Interviewer: What surface does this nanobody cover on its target, the NAD(+)--protein-arginine ADP-ribosyltransferase from Corynebacterium? Here are the sequences.

Target: MSDDVGAQQVAEALDMAARHTPLKRDVLMWRGVRNWQAVFGETDLSGLPGLEIDQRRFTAVSTDRSVAEEEFTTFGKAGALLKMTVRKGTPGVWMPANGSQELAYQQEFLVPPGAIMKVIKVEKGELPTIHVELSNE

Starting binder: QVKLEESGGGLVQAGRSLRLSCAASEHTFSGIAMGWFRQAPGKERESVAVIIWSTGTTSYADSVKGRFTISRDNAKKTLYLQMNSLKPEDTAVYYCAALSFRGGLYSSWGQGTQVTVSS

Folding the sequences together gives this model.
């Protein structure tokens, strides 16, 4: 159940706050996707390099590969692991994994809509690794 | 489900101050951001101030910068808005909101508290 008007205004406020905390350096991060075909609009991995995809929603990415891999519940389908170079200047909010406030370090970075994801290359296999660059440009 | 309850509104003369409070009514509260929003008669609801819960990073609407201060008490799960140098154009219903992320954005809203600033 969503309050579309209220949710939009809060998302806009969070976006504004995230713009005060852009990345200070390029950071290697990871994201698991359950359906790369839907994410990229393609049916063949060989068609992915060179694609640029606007991120239309808030996206959580992790500095911990294993956290990103926990997103999968079904192997052998269209799942993939995104290995992401998140460029300096990308806005976002650092948060602890799983929402815990007890962690001394921040493992996840929540990126507002508007970043561009560019596919660099693909490592094929049962669980493909898709190398991408994420930037606000 | 997090429930939010605002308090501290009222009628106040221009130039004076008010402090709003927003308390979570659940045992555990965990969110990525909280904020204050306001809606004046005949206008759309607008953000006033937002605080990122984990870092304390704040952001303010231009119309309230330097006059309003958002703050939090993590132990009490309570959000505050200190409103100084109030103007008649600050008259509105003020809402507290909490934003969380679990595969998507979710928001919870309070019932609102009226602030009326007279000349």

Designer: It covers a helix running past the target's Val10, Ala13 and Ala17, and a neighboring hydrophobic patch formed by Phe58, Ala60, Met95 and Leu110. Numbering is sequential along each chain, not an antibody scheme. All structures and outcomes here are computed predictions, untested by experiment.

Interviewer: Each variant is compared with the reference, the best design so far. In CDR3, Leu99 touches the target's Val10, and Phe101 its hydrophobic patch. Do phenylalanine in place of Leu99 and tryptophan in place of Phe101 improve binding?

Designer: Yes, in the prediction, and this becomes the reference. The binder shifts, Phe99 adds the target's Gly6, and Trp101 keeps the patch except Ala60. Larger rings may cover more nonpolar surface, though neither edit is isolated.

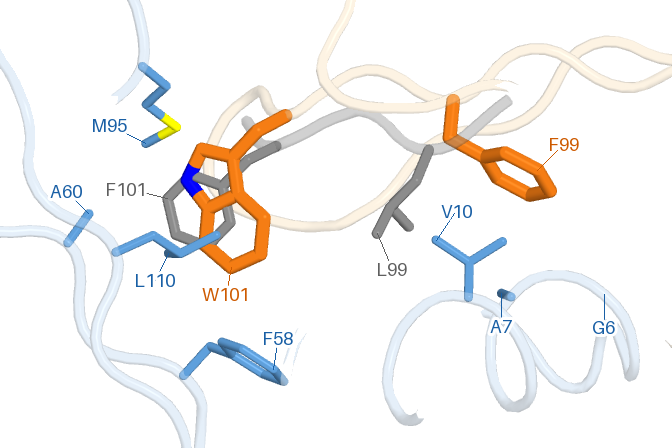
Phe99 and Trp101 near the target's Val10, Phe58 and Met95, with old side chains gray, new ones orange and target residues blue. These views use one predicted model apiece and draw its polar contacts as dashes; the discussion ignores those that don't recur across predictions.

Interviewer: In CDR2, Val50 contacts the target's Val10 and Ala13, and Ile52 its Ala13, Leu14 and Ala17. I'm thinking about alanine in place of Val50 and leucine in place of Ile52. Worth it?

Designer: Probably not; binding is predicted to fall. Ala50 only grazes the helix, Leu52 meets the target's Ala17, Thr21 and Val93, and the binder's Ser54 loses its hydrogen bond. Alanine may be too short here.

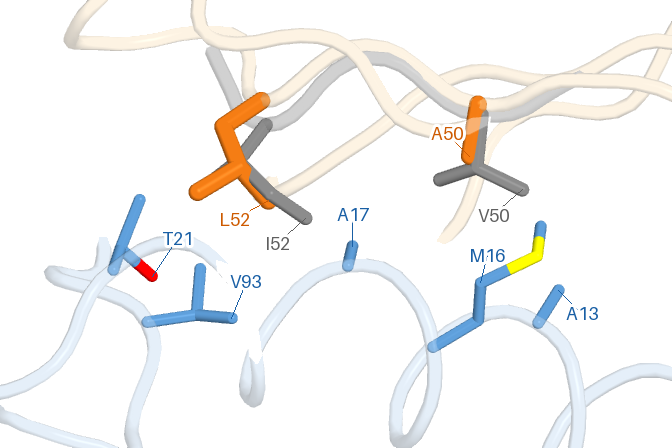
Ala50 and Leu52 by the target's Ala13, Ala17 and Val93, with the old binder overlaid.

Interviewer: Phe99 covers the target's Gly6 and Val10, and Trp101 the patch. Are glutamine in place of Phe99 and threonine in place of Trp101 gain-of-affinity edits?

Designer: No, predicted affinity drops sharply, and no reliable pose emerges. Smaller polar side chains probably cannot replace the nonpolar surface those rings bury.

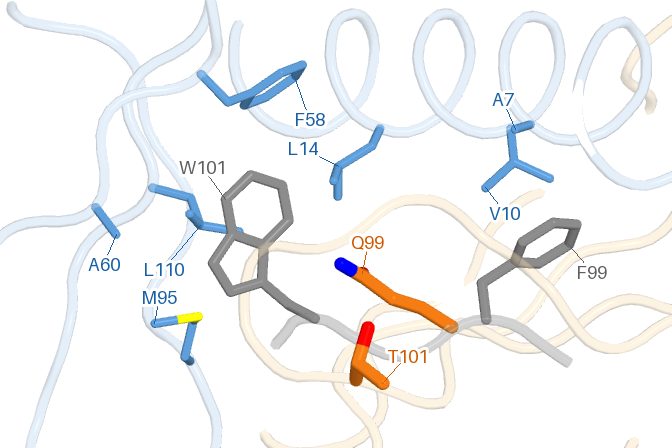
Gln99 and Thr101 with the target's Val10, Phe58 and Met95.

Interviewer: Ser30 brushes the target's Gln101, while Phe99 and Leu105 share its Val10. Do arginine in place of Ser30, valine in place of Phe99 and glycine in place of Leu105 improve binding?

Designer: No, predicted binding is far worse, and the binder's position is uncertain. Trimming both CDR3 side chains plausibly uncovers the helix, though arginine could contribute.

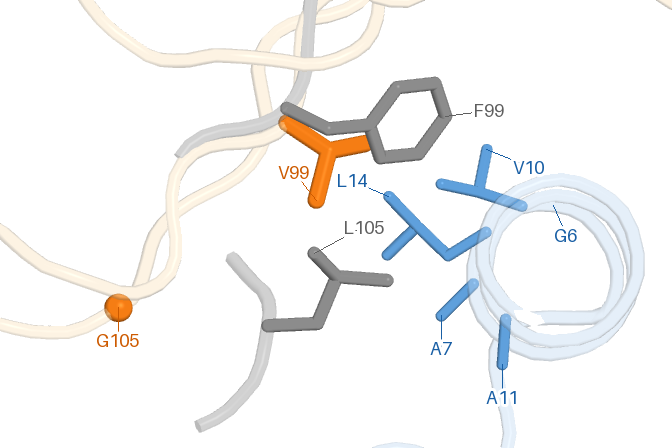
Val99 and Gly105, laid onto the reference pose, by the target's Ala7, Val10 and Leu14.

Interviewer: Ser59 lightly touches the target's Ala13 and Met16; Leu105 rests on its Ala7 and Val10. Would aspartate in place of Ser59 and asparagine in place of Leu105 be worth it?

Designer: Probably not; a large loss is predicted, with no trustworthy placement. Both put strongly polar groups against nonpolar helix residues, where shedding water is likely costly.

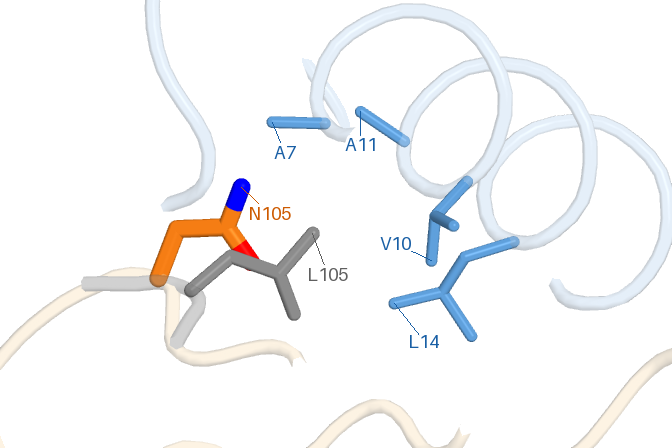
Asn105 with the target's Ala7, Val10, Ala11 and Leu14.

Interviewer: Ile32, in CDR1, contacts the target's Leu14 and Met95; Phe99 and Trp101 still cover helix and patch. Do threonine in place of Ile32, tyrosine in place of Phe99 and asparagine in place of Trp101 gain affinity?

Designer: No, computed affinity is much lower and the pose is unresolved. Every edit adds polarity, and losing the large ring on the patch is a likely contributor.

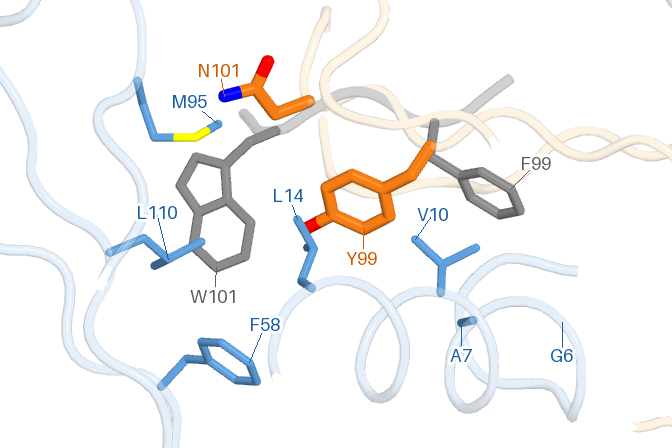
Tyr99 and Asn101 with the target's Val10, Phe58 and Leu110.

Interviewer: Besides those rings at 99 and 101, Tyr106 touches the target's Met1. Do leucine in place of Phe99, phenylalanine in place of Trp101 and serine in place of Tyr106 improve binding?

Designer: No, the prediction is roughly neutral, so the reference stays. Leu99 keeps the target's Val10, Phe101 covers the whole patch, and Ser106 makes no lasting contact. Either ring seems to suit the patch. Since the other edits restore the starting residues, serine may be offsetting the lost gain.

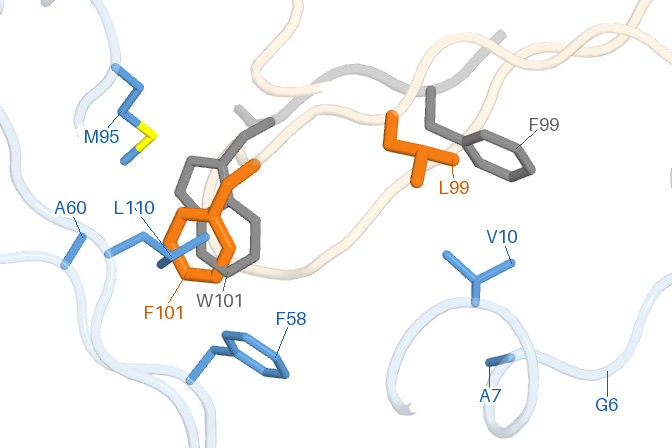
Leu99 and Phe101 against the target's Val10, Phe58, Ala60 and Met95.

Interviewer: Ile52 and Leu105 lie on the target's helix, Trp101 on its patch. How about valine in place of Ile52, glutamate in place of Trp101 and isoleucine in place of Leu105?

Designer: Probably not worth it; predicted binding falls steeply, without a dependable pose. A charge on the hydrophobic patch is the likeliest cause, since the other edits are conservative.

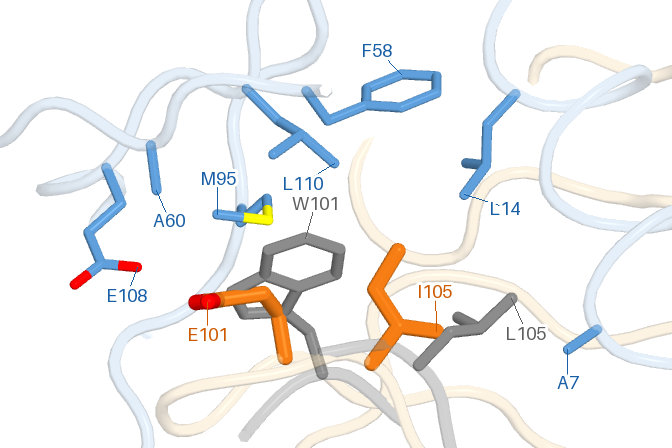
Glu101 and Ile105 with the target's Phe58, Met95, Glu108 and Leu110.

Interviewer: Ser54 hydrogen-bonds to the backbone of the target's Trp94, and Thr55 skims its Thr21 and Val93. Are isoleucine in place of Ser54 and phenylalanine in place of Thr55 gain-of-affinity edits?

Designer: No, predicted affinity is about the same. In a shifted pose, Ile54 just reaches the target's Leu14, while Phe55 lies against Leu14, Ala17 and Val93. New packing may balance the lost bond and Ile52's reduced contact.

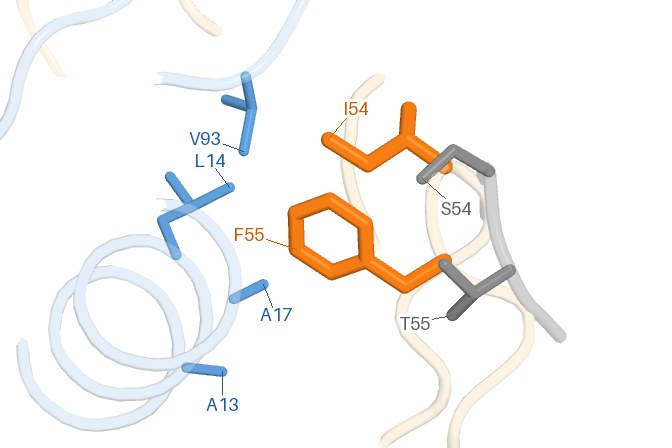
Ile54 and Phe55 near the target's Leu14, Ala17 and Val93, with the old binder overlaid.

Interviewer: The reference keeps that Ser54 bond, and its Gly103 has no regular partner. Do lysine in place of Ser54 and isoleucine in place of Gly103 improve binding?

Designer: No, modelled binding is much worse, with no convincing complex. Lysine may sit poorly by the target's nonpolar strand, or CDR3 may need glycine's flexibility.

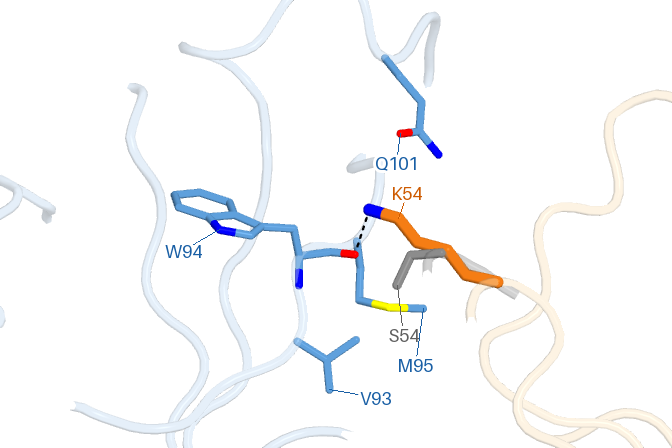
Lys54 with the target's Val93, Trp94, Met95 and Gln101.

Interviewer: Thr28 has no steady contact, and Ser107 hydrogen-bonds to the target's Asp4. Worth trying tyrosine in place of Thr28 and glutamine in place of Ser107?

Designer: Not for binding; little change is expected. Tyr28 stays uninvolved and Gln107 only brushes the target's Asp4 and Ala7, so that hydrogen bond seems dispensable.

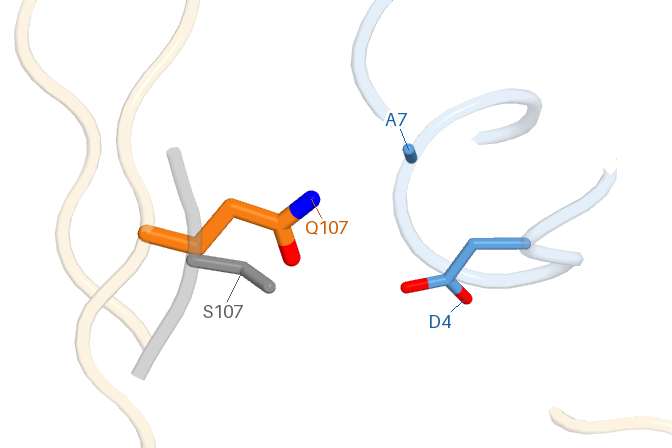
Gln107 beside the target's Asp4 and Ala7.

Interviewer: Ile52 still meets the target's Ala13, Leu14 and Ala17, and Ser107 its Asp4. Do leucine in place of Ile52 and alanine in place of Ser107 raise affinity?

Designer: Yes, predicted affinity improves greatly, making this the reference. The binder shifts: Leu52 bridges the target's Ala17 and Val93, Ala107 touches Val10, and the binder's Phe37 gains Val10 and Ala13. Closer nonpolar packing is the likely reason. Leu52 fared worse alongside Ala50, so its companions apparently matter.

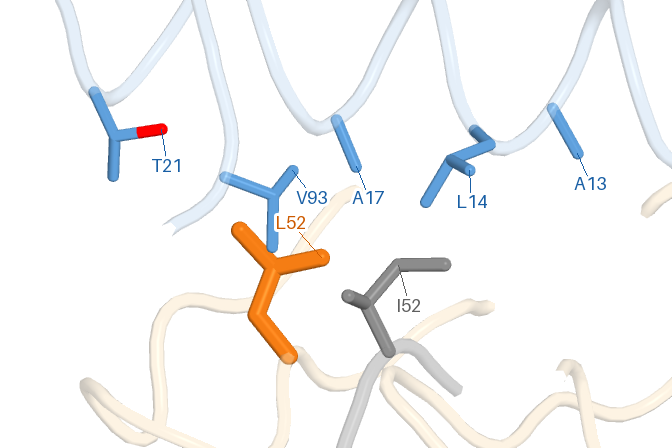
Leu52 among the target's Leu14, Ala17, Thr21 and Val93.

Interviewer: Ser30 grazes the target's Gln101, while Ser100 and Tyr106 now lack steady contacts. Do glycine in place of Ser30, tyrosine in place of Ser100 and serine in place of Tyr106 improve binding?

Designer: Yes, a gain is predicted, and all three carry forward. None touches the target consistently, so the contacts don't explain it.

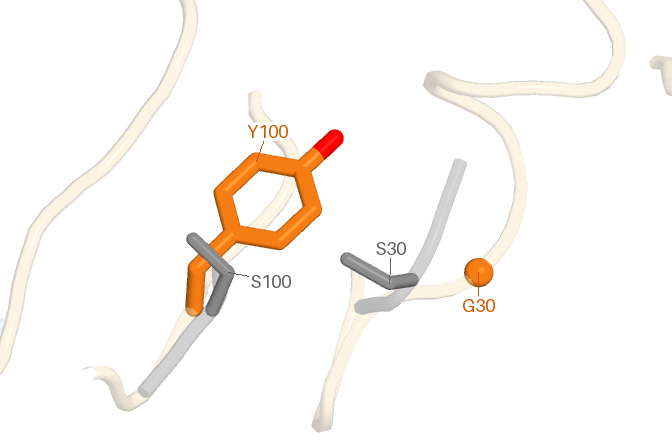
Gly30 and Tyr100 with the old binder overlaid and no target residue close enough to draw.

Interviewer: Ile32 touches the target's Met95, Ser59 its Ala17, and Phe99 its Val10, Ala13 and Leu14. I'm considering proline in place of Ile32, leucine in place of Ser59 and glycine in place of Phe99. Worth it?

Designer: Probably not; weaker binding is predicted. Pro32 adds the target's Leu14 and Leu110, and Leu59 adds His20, but Gly99 hardly reaches Val10 and the shift breaks Ser54's bond. The additions apparently cannot repay those losses.

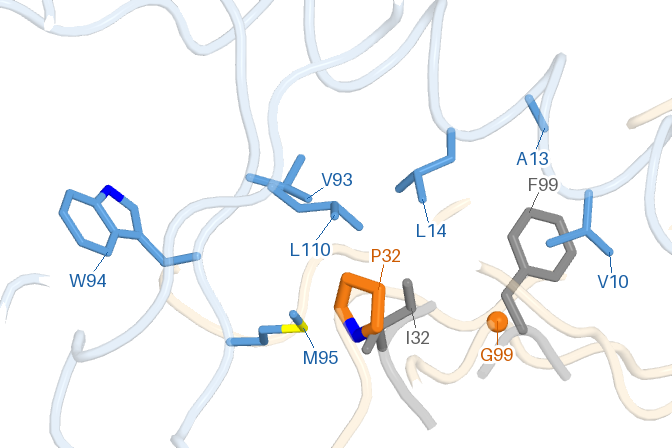
Pro32 and Gly99 near the target's Val10, Leu14 and Met95.

Interviewer: Ser54 bonds to and touches the target's Trp94, Thr58 skims its His20, and Phe99 spans the helix. Are leucine in place of Ser54, leucine in place of Thr58 and isoleucine in place of Phe99 gain-of-affinity edits?

Designer: Yes, computed affinity improves, and this becomes the reference. Leu54 lies across the target's Trp94, Met95 and Pro96, Leu58 still only skims His20, and Ile99 keeps Val10. Leu54's packing plausibly outweighs the hydrogen bond, though it isn't tested alone.

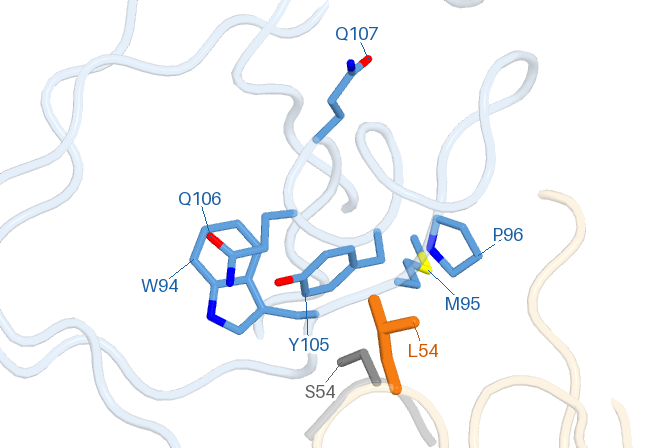
Leu54 beside the target's Trp94, Met95 and Pro96.

Interviewer: Val50 lightly touches the target's Ala13 and Ala17, Ser59 its Ala17, and Ile99 holds Val10. Do alanine in place of Val50, asparagine in place of Ser59 and valine in place of Ile99 improve binding?

Designer: No, predicted binding is far worse. Asn59 and Val99 keep their partners, while Ala50 loses touch, and the binder's Phe37 and Thr57 shed contacts. Shorter side chains may loosen the fit, but the contacts hardly explain so large a drop.

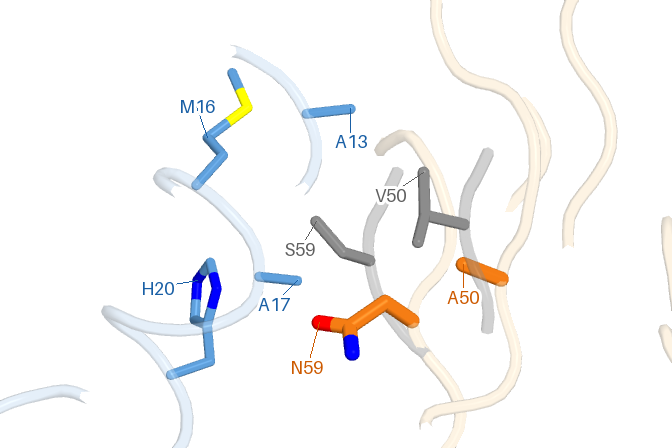
Ala50 and Asn59 by the target's Ala13, Met16, Ala17 and His20.

Interviewer: Leu54 covers the target's Trp94 to Pro96, Ser59 its Ala17, and Leu105 its Ala11, Leu14 and Phe58. Are valine in place of Leu54, arginine in place of Ser59 and phenylalanine in place of Leu105 worth it?

Designer: Probably not; a large fall is expected. Phe105 adds the target's Ala7, but Val54 meets only Val93 and Met95, and Arg59 moves to Ala13. Added bulk may push the binder out of register, since its Leu52 also leaves the target's Ala17.

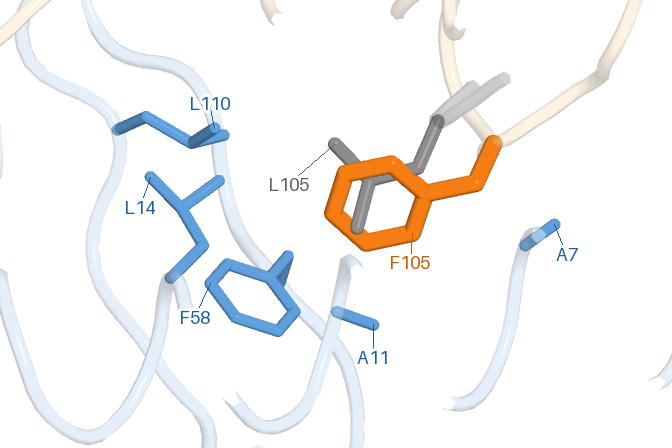
Phe105 against the target's Ala7, Ala11, Leu14 and Phe58.

Interviewer: Val50 skims the helix, Thr57 contacts the target's His20 and Thr21, and Trp101 covers the whole patch. Do tyrosine in place of Val50, serine in place of Thr57 and phenylalanine in place of Trp101 gain affinity?

Designer: No, predicted affinity is greatly reduced. Tyr50 hydrogen-bonds to the backbone of the target's Ala13, but the pose moves, Ser57 loses contact and Phe101 misses Met95. Phenylalanine was tolerated earlier, so crowding by tyrosine or losing threonine's methyl may matter more.

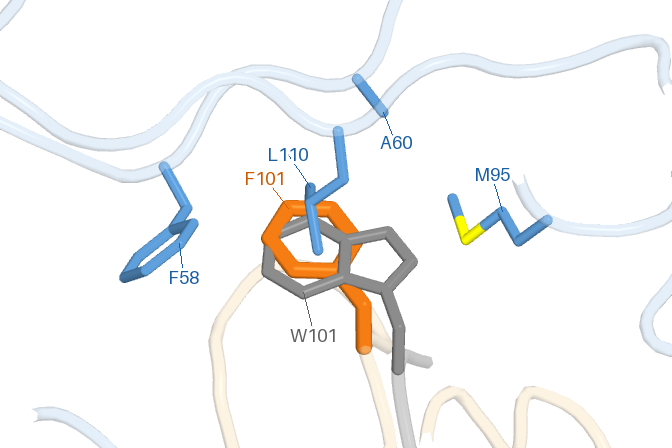
Phe101 with the target's Phe58, Ala60, Met95 and Leu110.

Interviewer: Which design is best overall?

Designer: The reference that introduced Leu54, predicted to bind far better than the start, with a confidently modelled interface. It carries Gly30, Leu52, Leu54, Leu58, Ile99, Tyr100, Trp101, Ser106 and Ala107.

Final binder: QVKLEESGGGLVQAGRSLRLSCAASEHTFGGIAMGWFRQAPGKERESVAVILWLTGTLSYADSVKGRFTISRDNAKKTLYLQMNSLKPEDTAVYYCAAIYWRGGLSASWGQGTQVTVSS

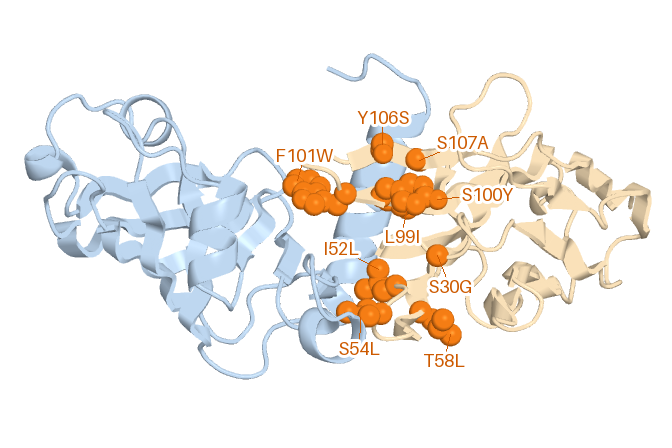
The final complex, target pale blue and binder pale orange, with side chains that differ from the start as orange spheres.

Interviewer: So what does this target want from a binder?

Designer: The predictions favor well-fitted nonpolar side chains. Binder position 101 wants an aromatic ring on the target's Phe58, Ala60, Met95 and Leu110. Position 99 wants a substantial hydrophobic residue on Val10, and leucine at 105 links the helix to Phe58. In CDR2, leucine suits 52, between the target's Ala17 and Val93, and 54, along Trp94 to Pro96. The binder's Ile32, Phe37, Thr57 and Trp109 complete the footprint.

The predictions disfavor polar or charged residues at 101, glycine at 99 or 105, and departures from Val50 or the small Ser59. A new hydrogen bond or extra bulk is no guarantee of improvement. Because the edits come in groups, each preference is an inference.